Engineer: A glutamate on one helix of the target, a bacterial plasmid stabilization system protein, points toward a nanobody's CDR2 loop.

The target sequence is: MKYEFHPAALQEYAEAVEFFAQKDRHQDFIDIIESSIFRVISAPERWPVVQGEIRRYLTPKFSYAILYRVFSDRVVIAAVMSCRRDPNYWQDRLES

The starting nanobody is: EVQLVESGGGLVQPGGSLRLSCAASGFNFYLSLMSWVRQAPGKGLEWIGRISVGSYTKYNPSLKSLVTISRDNSKNTLYLQMNSLRAEDTATYYCAKGPDGVFYWDDDVGDLKYWGQGTTVTVSS

Backbone model:
Amino acid sequence: MKYEFHPAALQEYAEAVEFFAQKDRHQDFIDIIESSIFRVISAPERWPVVQGEIRRYLTPKFSYAILYRVFSDRVVIAAVMSCRRDPNYWQDRLES
Amino acid sequence: EVQLVESGGGLVQPGGSLRLSCAASGFNFYLSLMSWVRQAPGKGLEWIGRISVGSYTKYNPSLKSLVTISRDNSKNTLYLQMNSLRAEDTATYYCAKGPDGVFYWDDDVGDLKYWGQGTTVTVSS
């Protein structure tokens, strides 16, 4: 199954990597996000719907969430979200 | 602007080894899936393999025993190690990437959007 990032989600991911690079933890963070995405795309409908068609996967480390939507041919990542943020800021990302 | 510049090509004897480099600039290399592709003289494009953001690799099964792809994110550099080279490995070798944020599990050249100019490897007995 293919996957892609909404542009805003990709920017969030890049910013998070740069944040963790300052702490020399960015390799572990990348590994956690990528393995989490792999788990999502291997069983896309396994994780709970949190709003509309958006599902949430909670990462096992770093207190992050991957917010995504399943289409017939791909998964689209709507957010790479620190769990300390307002949980609703991403809601408009996949409307078009 | 995206720039990809391959280097390290040249003449090598059969059975020899060679490491190619691809210097990347103009994009966030950390967050890019990177690919190697080759084209033998008079032939079509042949996908060699790809390396994910987290350094997981996938290879063309016919080339898997000959090649290793790696990356050094601190240097924005992609590598292709080739061993036990044969005359049929003579080709121009390209690094390539697709559009930002689009990742594929499929084994083809797909929508590779950005390409280097290539470096030529000649394996001559």

How do they meet?

Analyst: All structures and binding effects here are computed, not measured. That glutamate, target Glu34, hydrogen-bonds to binder Ser52 and the backbone of Val53 and Gly54. CDR1 rests on another helix, while CDR3 pairs with the target's first strand. Numbering is sequential along each chain, and residues are the binder's unless marked as the target's.

Engineer: Consider Tyr30 to Leu with Tyr56 to Arg. Does this trial raise, lower, or preserve binding?

Analyst: It raises predicted binding greatly and becomes the reference, the design that subsequent swaps build on and are compared with. Tyr56 only lay against target Glu34, whereas Arg forms a salt bridge with it and touches target Phe38. In CDR1, position 30 shifts from target Val17 to target Ile30. Charge pairing plausibly helps, though neither swap is isolated.

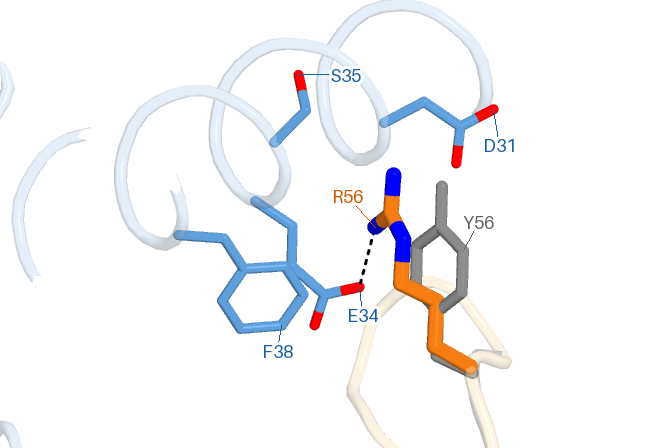
Tyr56 to Arg, with the old side chain gray, the new one orange, and target Asp31, Glu34 and Phe38 blue. Only one of the repeated predictions is pictured each time, with dashes for its possible hydrogen bonds; the description keeps to bonds found in a majority of the models.

Engineer: Should Asp100 to Leu with Trp105 to His, in CDR3, be avoided?

Analyst: Yes, modelled binding drops sharply. Asp100 grazed target Leu10 and Trp105 leaned on target Phe38, but neither replacement holds a contact. Asp106 also loses its hydrogen bond to target Met1.

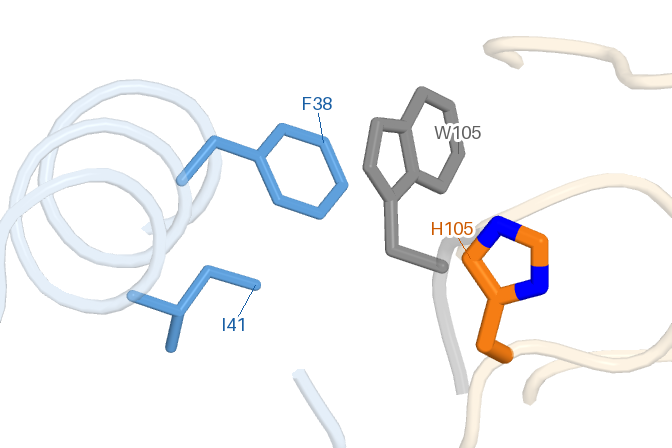
Trp105 to His beside target Phe38 and Ile41.

Engineer: True or false: Gly54 to Ala with Phe103 to Tyr would cost some binding.

Analyst: False; predicted binding improves, making this the reference. Ala54 keeps the backbone bond to target Glu34 and adds packing there, perhaps through its methyl group. In CDR3, Tyr103 preserves Phe's contacts with target Tyr3 and Phe5. Leu30 also gains target Val17, and Val53 gains target Ile30.

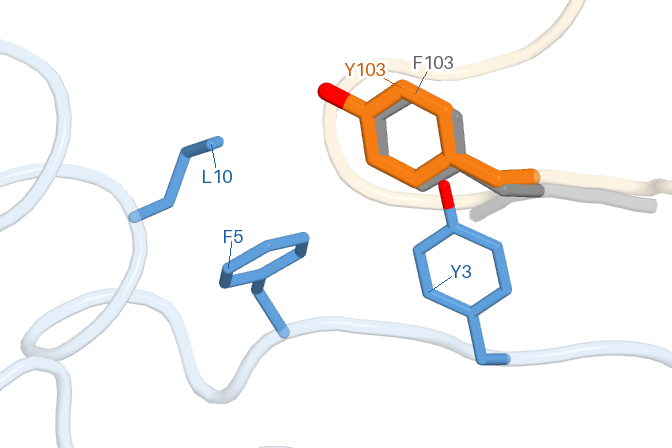
Phe103 to Tyr beside target Tyr3, Phe5 and Leu10.

Engineer: Does Leu30 to His with Val53 to Ile improve binding?

Analyst: No, computed binding is much worse. His30 gives up leucine's contacts with target Val17 and Ile30. Ile53 keeps the backbone bond to target Glu34 but leaves target Ile30. Lost hydrophobic packing is a likely cause.

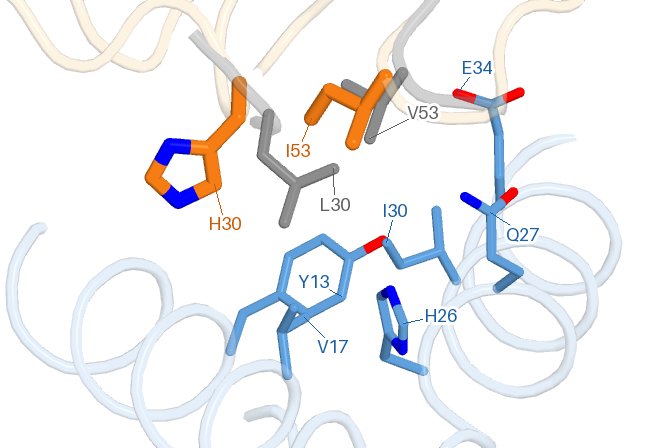
Leu30 to His and Val53 to Ile near target Val17, Ile30 and Glu34.

Engineer: Consider Leu31 to Ala with Ser52 to Asp. Does binding rise, fall, or hold?

Analyst: It is predicted to fall steeply. Leu31 covered target Tyr13 and Ala14, and Ser52 bonded to target Glu34. The variant cannot be placed reliably, so reduced packing and repulsion between acids are only inferences.

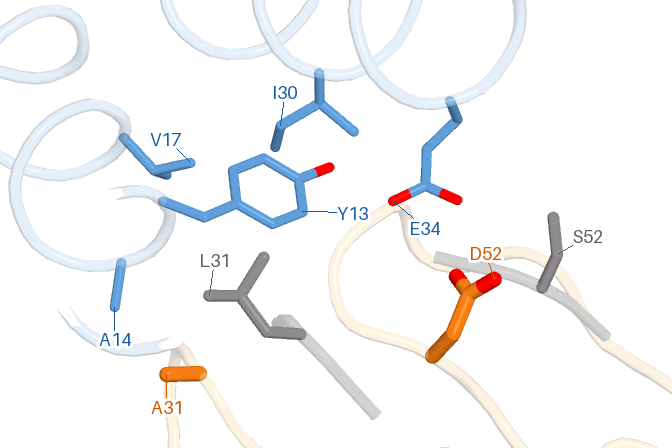
Leu31 to Ala and Ser52 to Asp near target Tyr13, Ala14 and Glu34.

Engineer: Should Leu30 to Trp with Asp106 to Ile be avoided?

Analyst: Yes, expected binding is far weaker, with no dependable arrangement on the target. Leu30 sat against target Val17 and Ile30, and Asp106 bonded to the backbone of target Met1, which an isoleucine side chain cannot do.

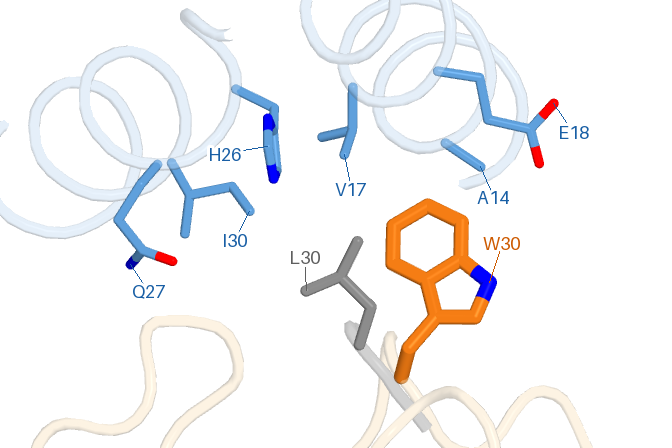
Leu30 to Trp near target Ala14, Val17 and Ile30.

Engineer: True or false: Tyr104 to Asp with Trp105 to Pro would cost binding.

Analyst: True, the prediction shows a loss. Asp104 still meets target Lys2, but Pro105 trades tryptophan's contact with target Phe38 for a glancing one with target Met1. Proline lacks a backbone NH, which may suit this strand edge poorly.

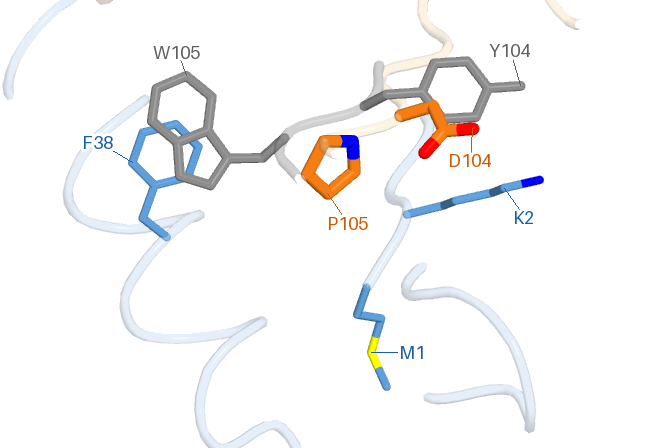
Tyr104 to Asp and Trp105 to Pro near target Met1, Lys2 and Phe38.

Engineer: Does Arg56 to Glu with Asp106 to Asn improve binding?

Analyst: No, modelled binding is far worse. Position 56 loses target Glu34 and Phe38, position 106 loses target Met1, and Val53's backbone bond goes too. Glu56 is probably repelled by the acid that arginine paired with.

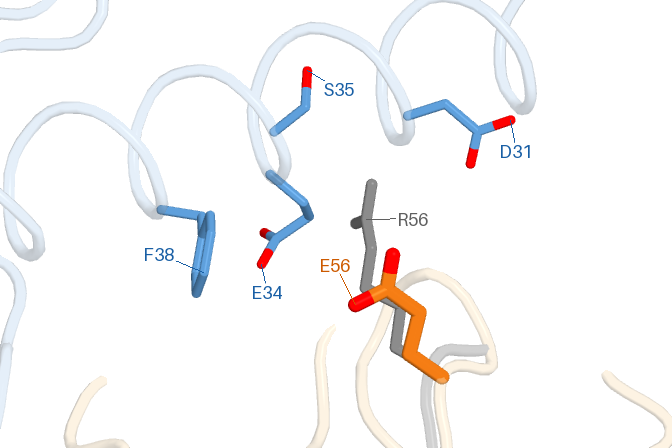
Arg56 to Glu beside target Asp31, Glu34 and Phe38.

Engineer: Consider Ser52 to Val with Tyr103 to Ile. What happens to binding?

Analyst: It is predicted to drop heavily, and the new contacts are uncertain. Valine has no hydroxyl to offer target Glu34, and isoleucine may fit target Tyr3 and Phe5 less well than a ring does.

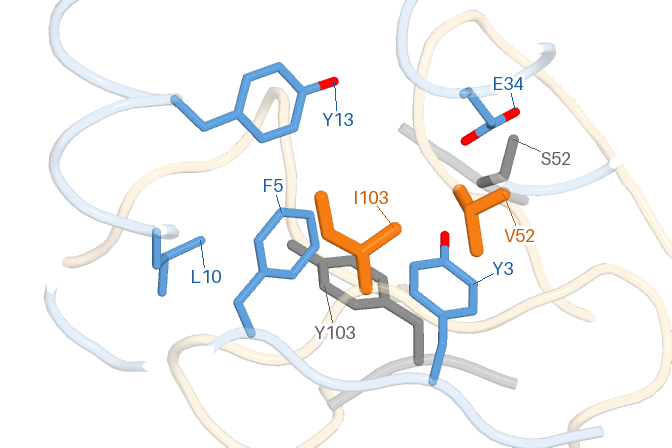
Ser52 to Val and Tyr103 to Ile, laid onto the reference pose, near target Tyr3, Phe5 and Glu34.

Engineer: Should Val53 to Lys with Asp106 to Asn be avoided?

Analyst: Yes, computed binding falls a long way, and no trustworthy complex emerges. Val53 touched target Ile30, a greasy neighbour that may disfavor a charge even with target Glu34 nearby. Asp106's bond to target Met1 is also at stake.

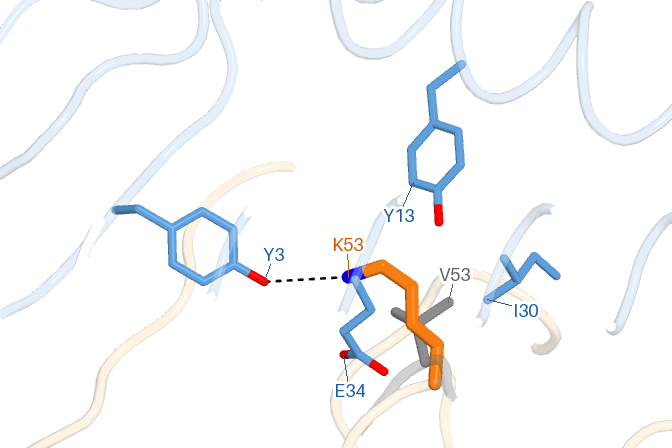
Val53 to Lys near target Tyr13, Ile30 and Glu34.

Engineer: True or false: Val53 to Asn with Ala54 to Val would weaken binding.

Analyst: True, the predicted loss is large. Asn53 bonds to target Glu34 but leaves target Ile30, while Val54 spreads across target Ile30, Asp31 and Glu34. Ser52 and Asp106 lose their hydrogen bonds, suggesting that the new contacts disturb the wider fit.

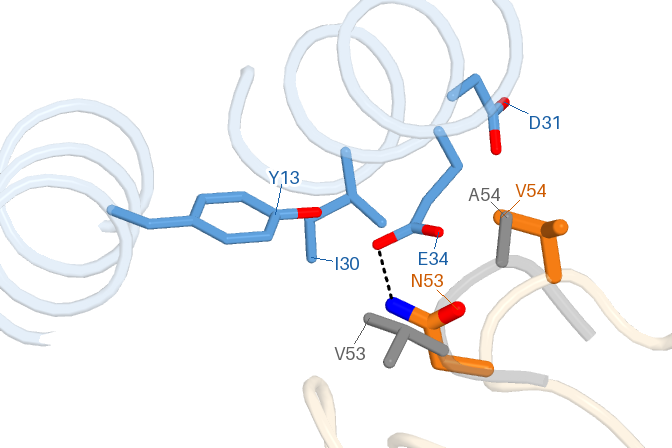
Val53 to Asn and Ala54 to Val near target Ile30, Asp31 and Glu34.

Engineer: Does Val102 to Tyr with Tyr103 to Phe improve binding?

Analyst: No, it is expected to be much worse. Position 102 still touches target Glu4, and position 103 keeps target Tyr3 and Phe5. Asp106 loses its bond to target Met1, but the contacts hardly explain so large a drop.

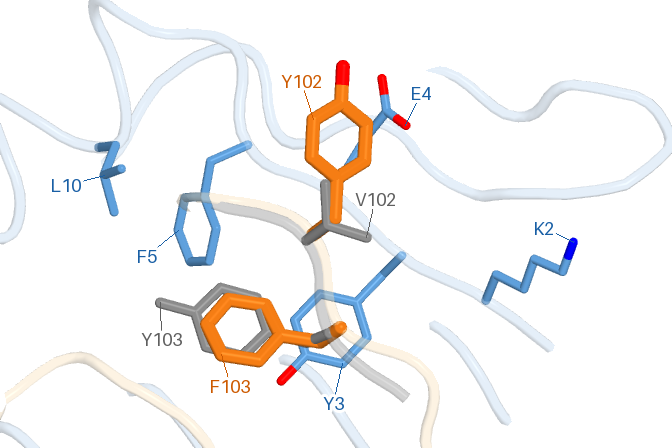
Val102 to Tyr and Tyr103 to Phe along target Tyr3, Glu4 and Phe5.

Engineer: Consider Leu30 to Trp with Gly101 to Tyr. Is binding raised, lowered, or preserved?

Analyst: Lowered, in the prediction. Tyr101 keeps glycine's backbone pairing with target Phe5 and reaches target Pro7 and Leu10. Trp30 exchanges target Ile30 for target Ala14, and Val53 also leaves that isoleucine, which may outweigh the added packing.

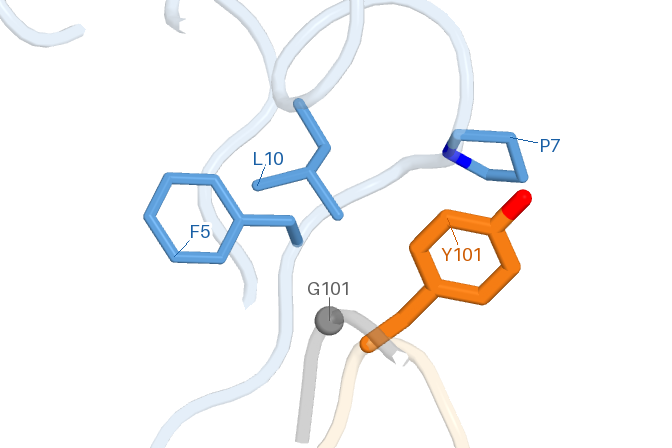
Gly101 to Tyr beside target Phe5, Pro7 and Leu10.

Engineer: Should Val102 to Lys with Asp106 to Met be avoided?

Analyst: Yes, modelled binding drops sharply. Val102 rested on target Glu4, whereas Lys only brushes target Tyr3 and Glu4, forming no salt bridge despite its charge. Met106 loses aspartate's bond to target Met1.

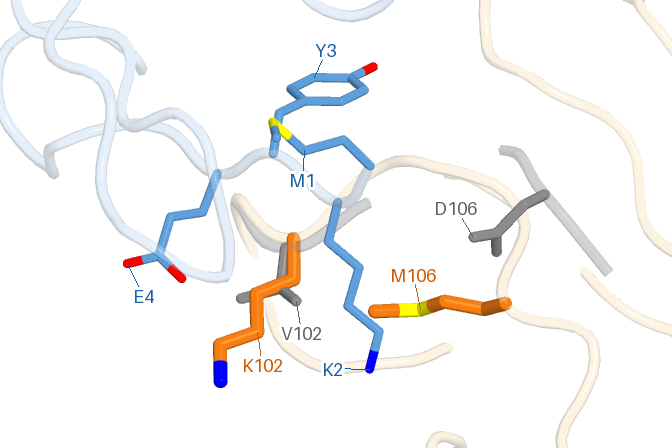
Val102 to Lys and Asp106 to Met near target Met1, Tyr3 and Glu4.

Engineer: True or false: Leu30 to Trp with Arg56 to His would cost binding.

Analyst: True, much of the predicted binding is lost. His56 keeps target Phe38 but offers target Glu34 only a hydrogen bond, probably a poor substitute for the salt bridge. Trp30 adds target Ala14 to leucine's contacts, while Val53 loses target Ile30.

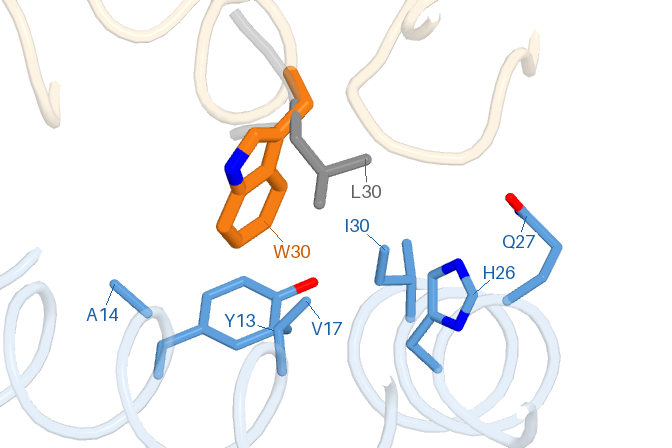
Leu30 to Trp among target Ala14, Val17 and Ile30.

Engineer: Does Arg56 to Gln with Tyr103 to Thr improve binding?

Analyst: No, computed binding is far worse, and the placement is unreliable. The swaps remove the charge facing target Glu34 and the ring against target Tyr3 and Phe5. Either could matter.

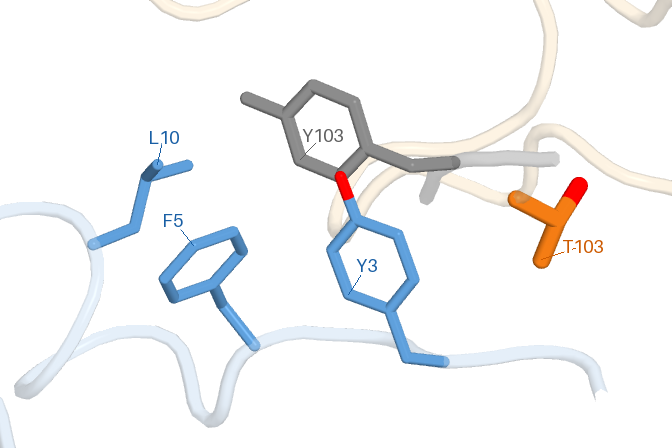
Tyr103 to Thr beside target Tyr3, Phe5 and Leu10.

Engineer: Consider Tyr104 to Val with Trp105 to Val. Does binding rise, fall, or hold?

Analyst: It is predicted to rise, and this becomes the reference. Val105 gives up target Phe38 but pairs backbones with target Met1 and touches target Tyr3. Val104 only skims target Lys2, where tyrosine had rested, and Asp111 now forms a salt bridge with that lysine. Leu30 loses target Val17. Valine's preference for strands may help extend the pairing.

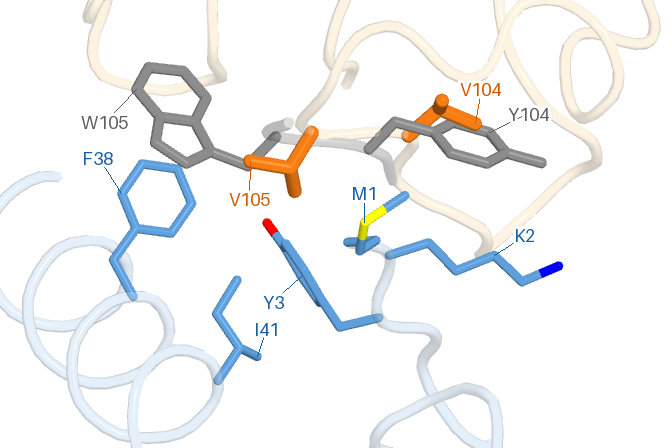
Tyr104 to Val and Trp105 to Val near target Met1, Lys2, Tyr3 and Phe38.

Engineer: Should Val53 to Lys with Gly101 to Arg be avoided?

Analyst: Yes, expected binding plunges, leaving no credible docking. Val53 lay against target Ile30, and Gly101 paired with target Phe5. Long charged side chains may suit neither of these largely nonpolar spots.

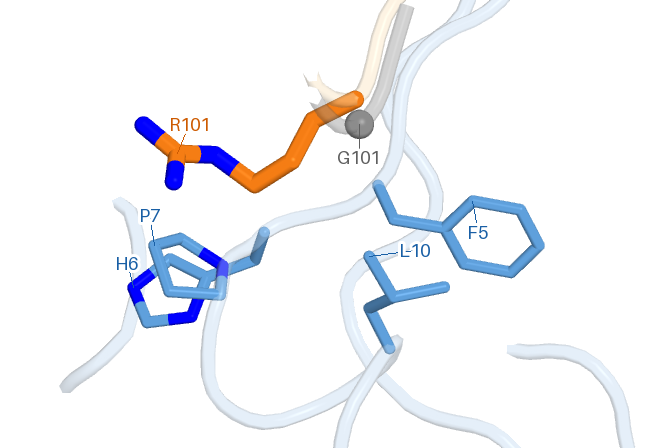
Gly101 to Arg near target Phe5, Pro7 and Leu10.

Engineer: Which design is best overall?

Analyst: The one carrying Tyr30 to Leu, Gly54 to Ala, Tyr56 to Arg, Phe103 to Tyr, Tyr104 to Val and Trp105 to Val. It is predicted to bind far better than the start, with a confidently modelled interface.

Its sequence is: EVQLVESGGGLVQPGGSLRLSCAASGFNFLLSLMSWVRQAPGKGLEWIGRISVASRTKYNPSLKSLVTISRDNSKNTLYLQMNSLRAEDTATYYCAKGPDGVYVVDDDVGDLKYWGQGTTVTVSS

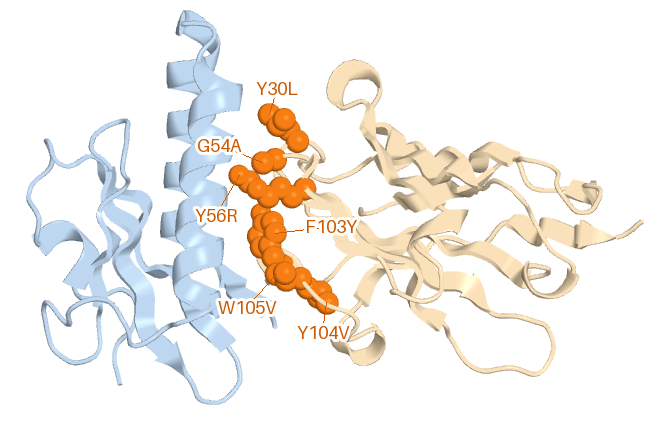
The final complex, with the target pale blue, the binder pale orange and the changed side chains as orange spheres.

Engineer: What does this target want from a binder?

Analyst: The swaps come in pairs, so individual preferences are inferred. Around target Glu34, the predictions favor a small hydrogen-bonding Ser52, compact nonpolar Val53 and Ala54, and a positive Arg56, which in the best design also pairs with target Asp31. They favor leucines at 30 and 31 against the hydrophobic patch of target Tyr13, Ala14, Val17 and Ile30.

Along the target's first strand, they favor backbone pairing through Gly101, an aromatic Tyr103 and Val105, with valines between them and Asp111 facing target Lys2. They disfavor acids at 52 or 56, lysine at 53, tryptophan at 30, proline at 105 and loss of the ring at 103. Every trial replacing Asp106 also fares poorly, so the predictions favor keeping it.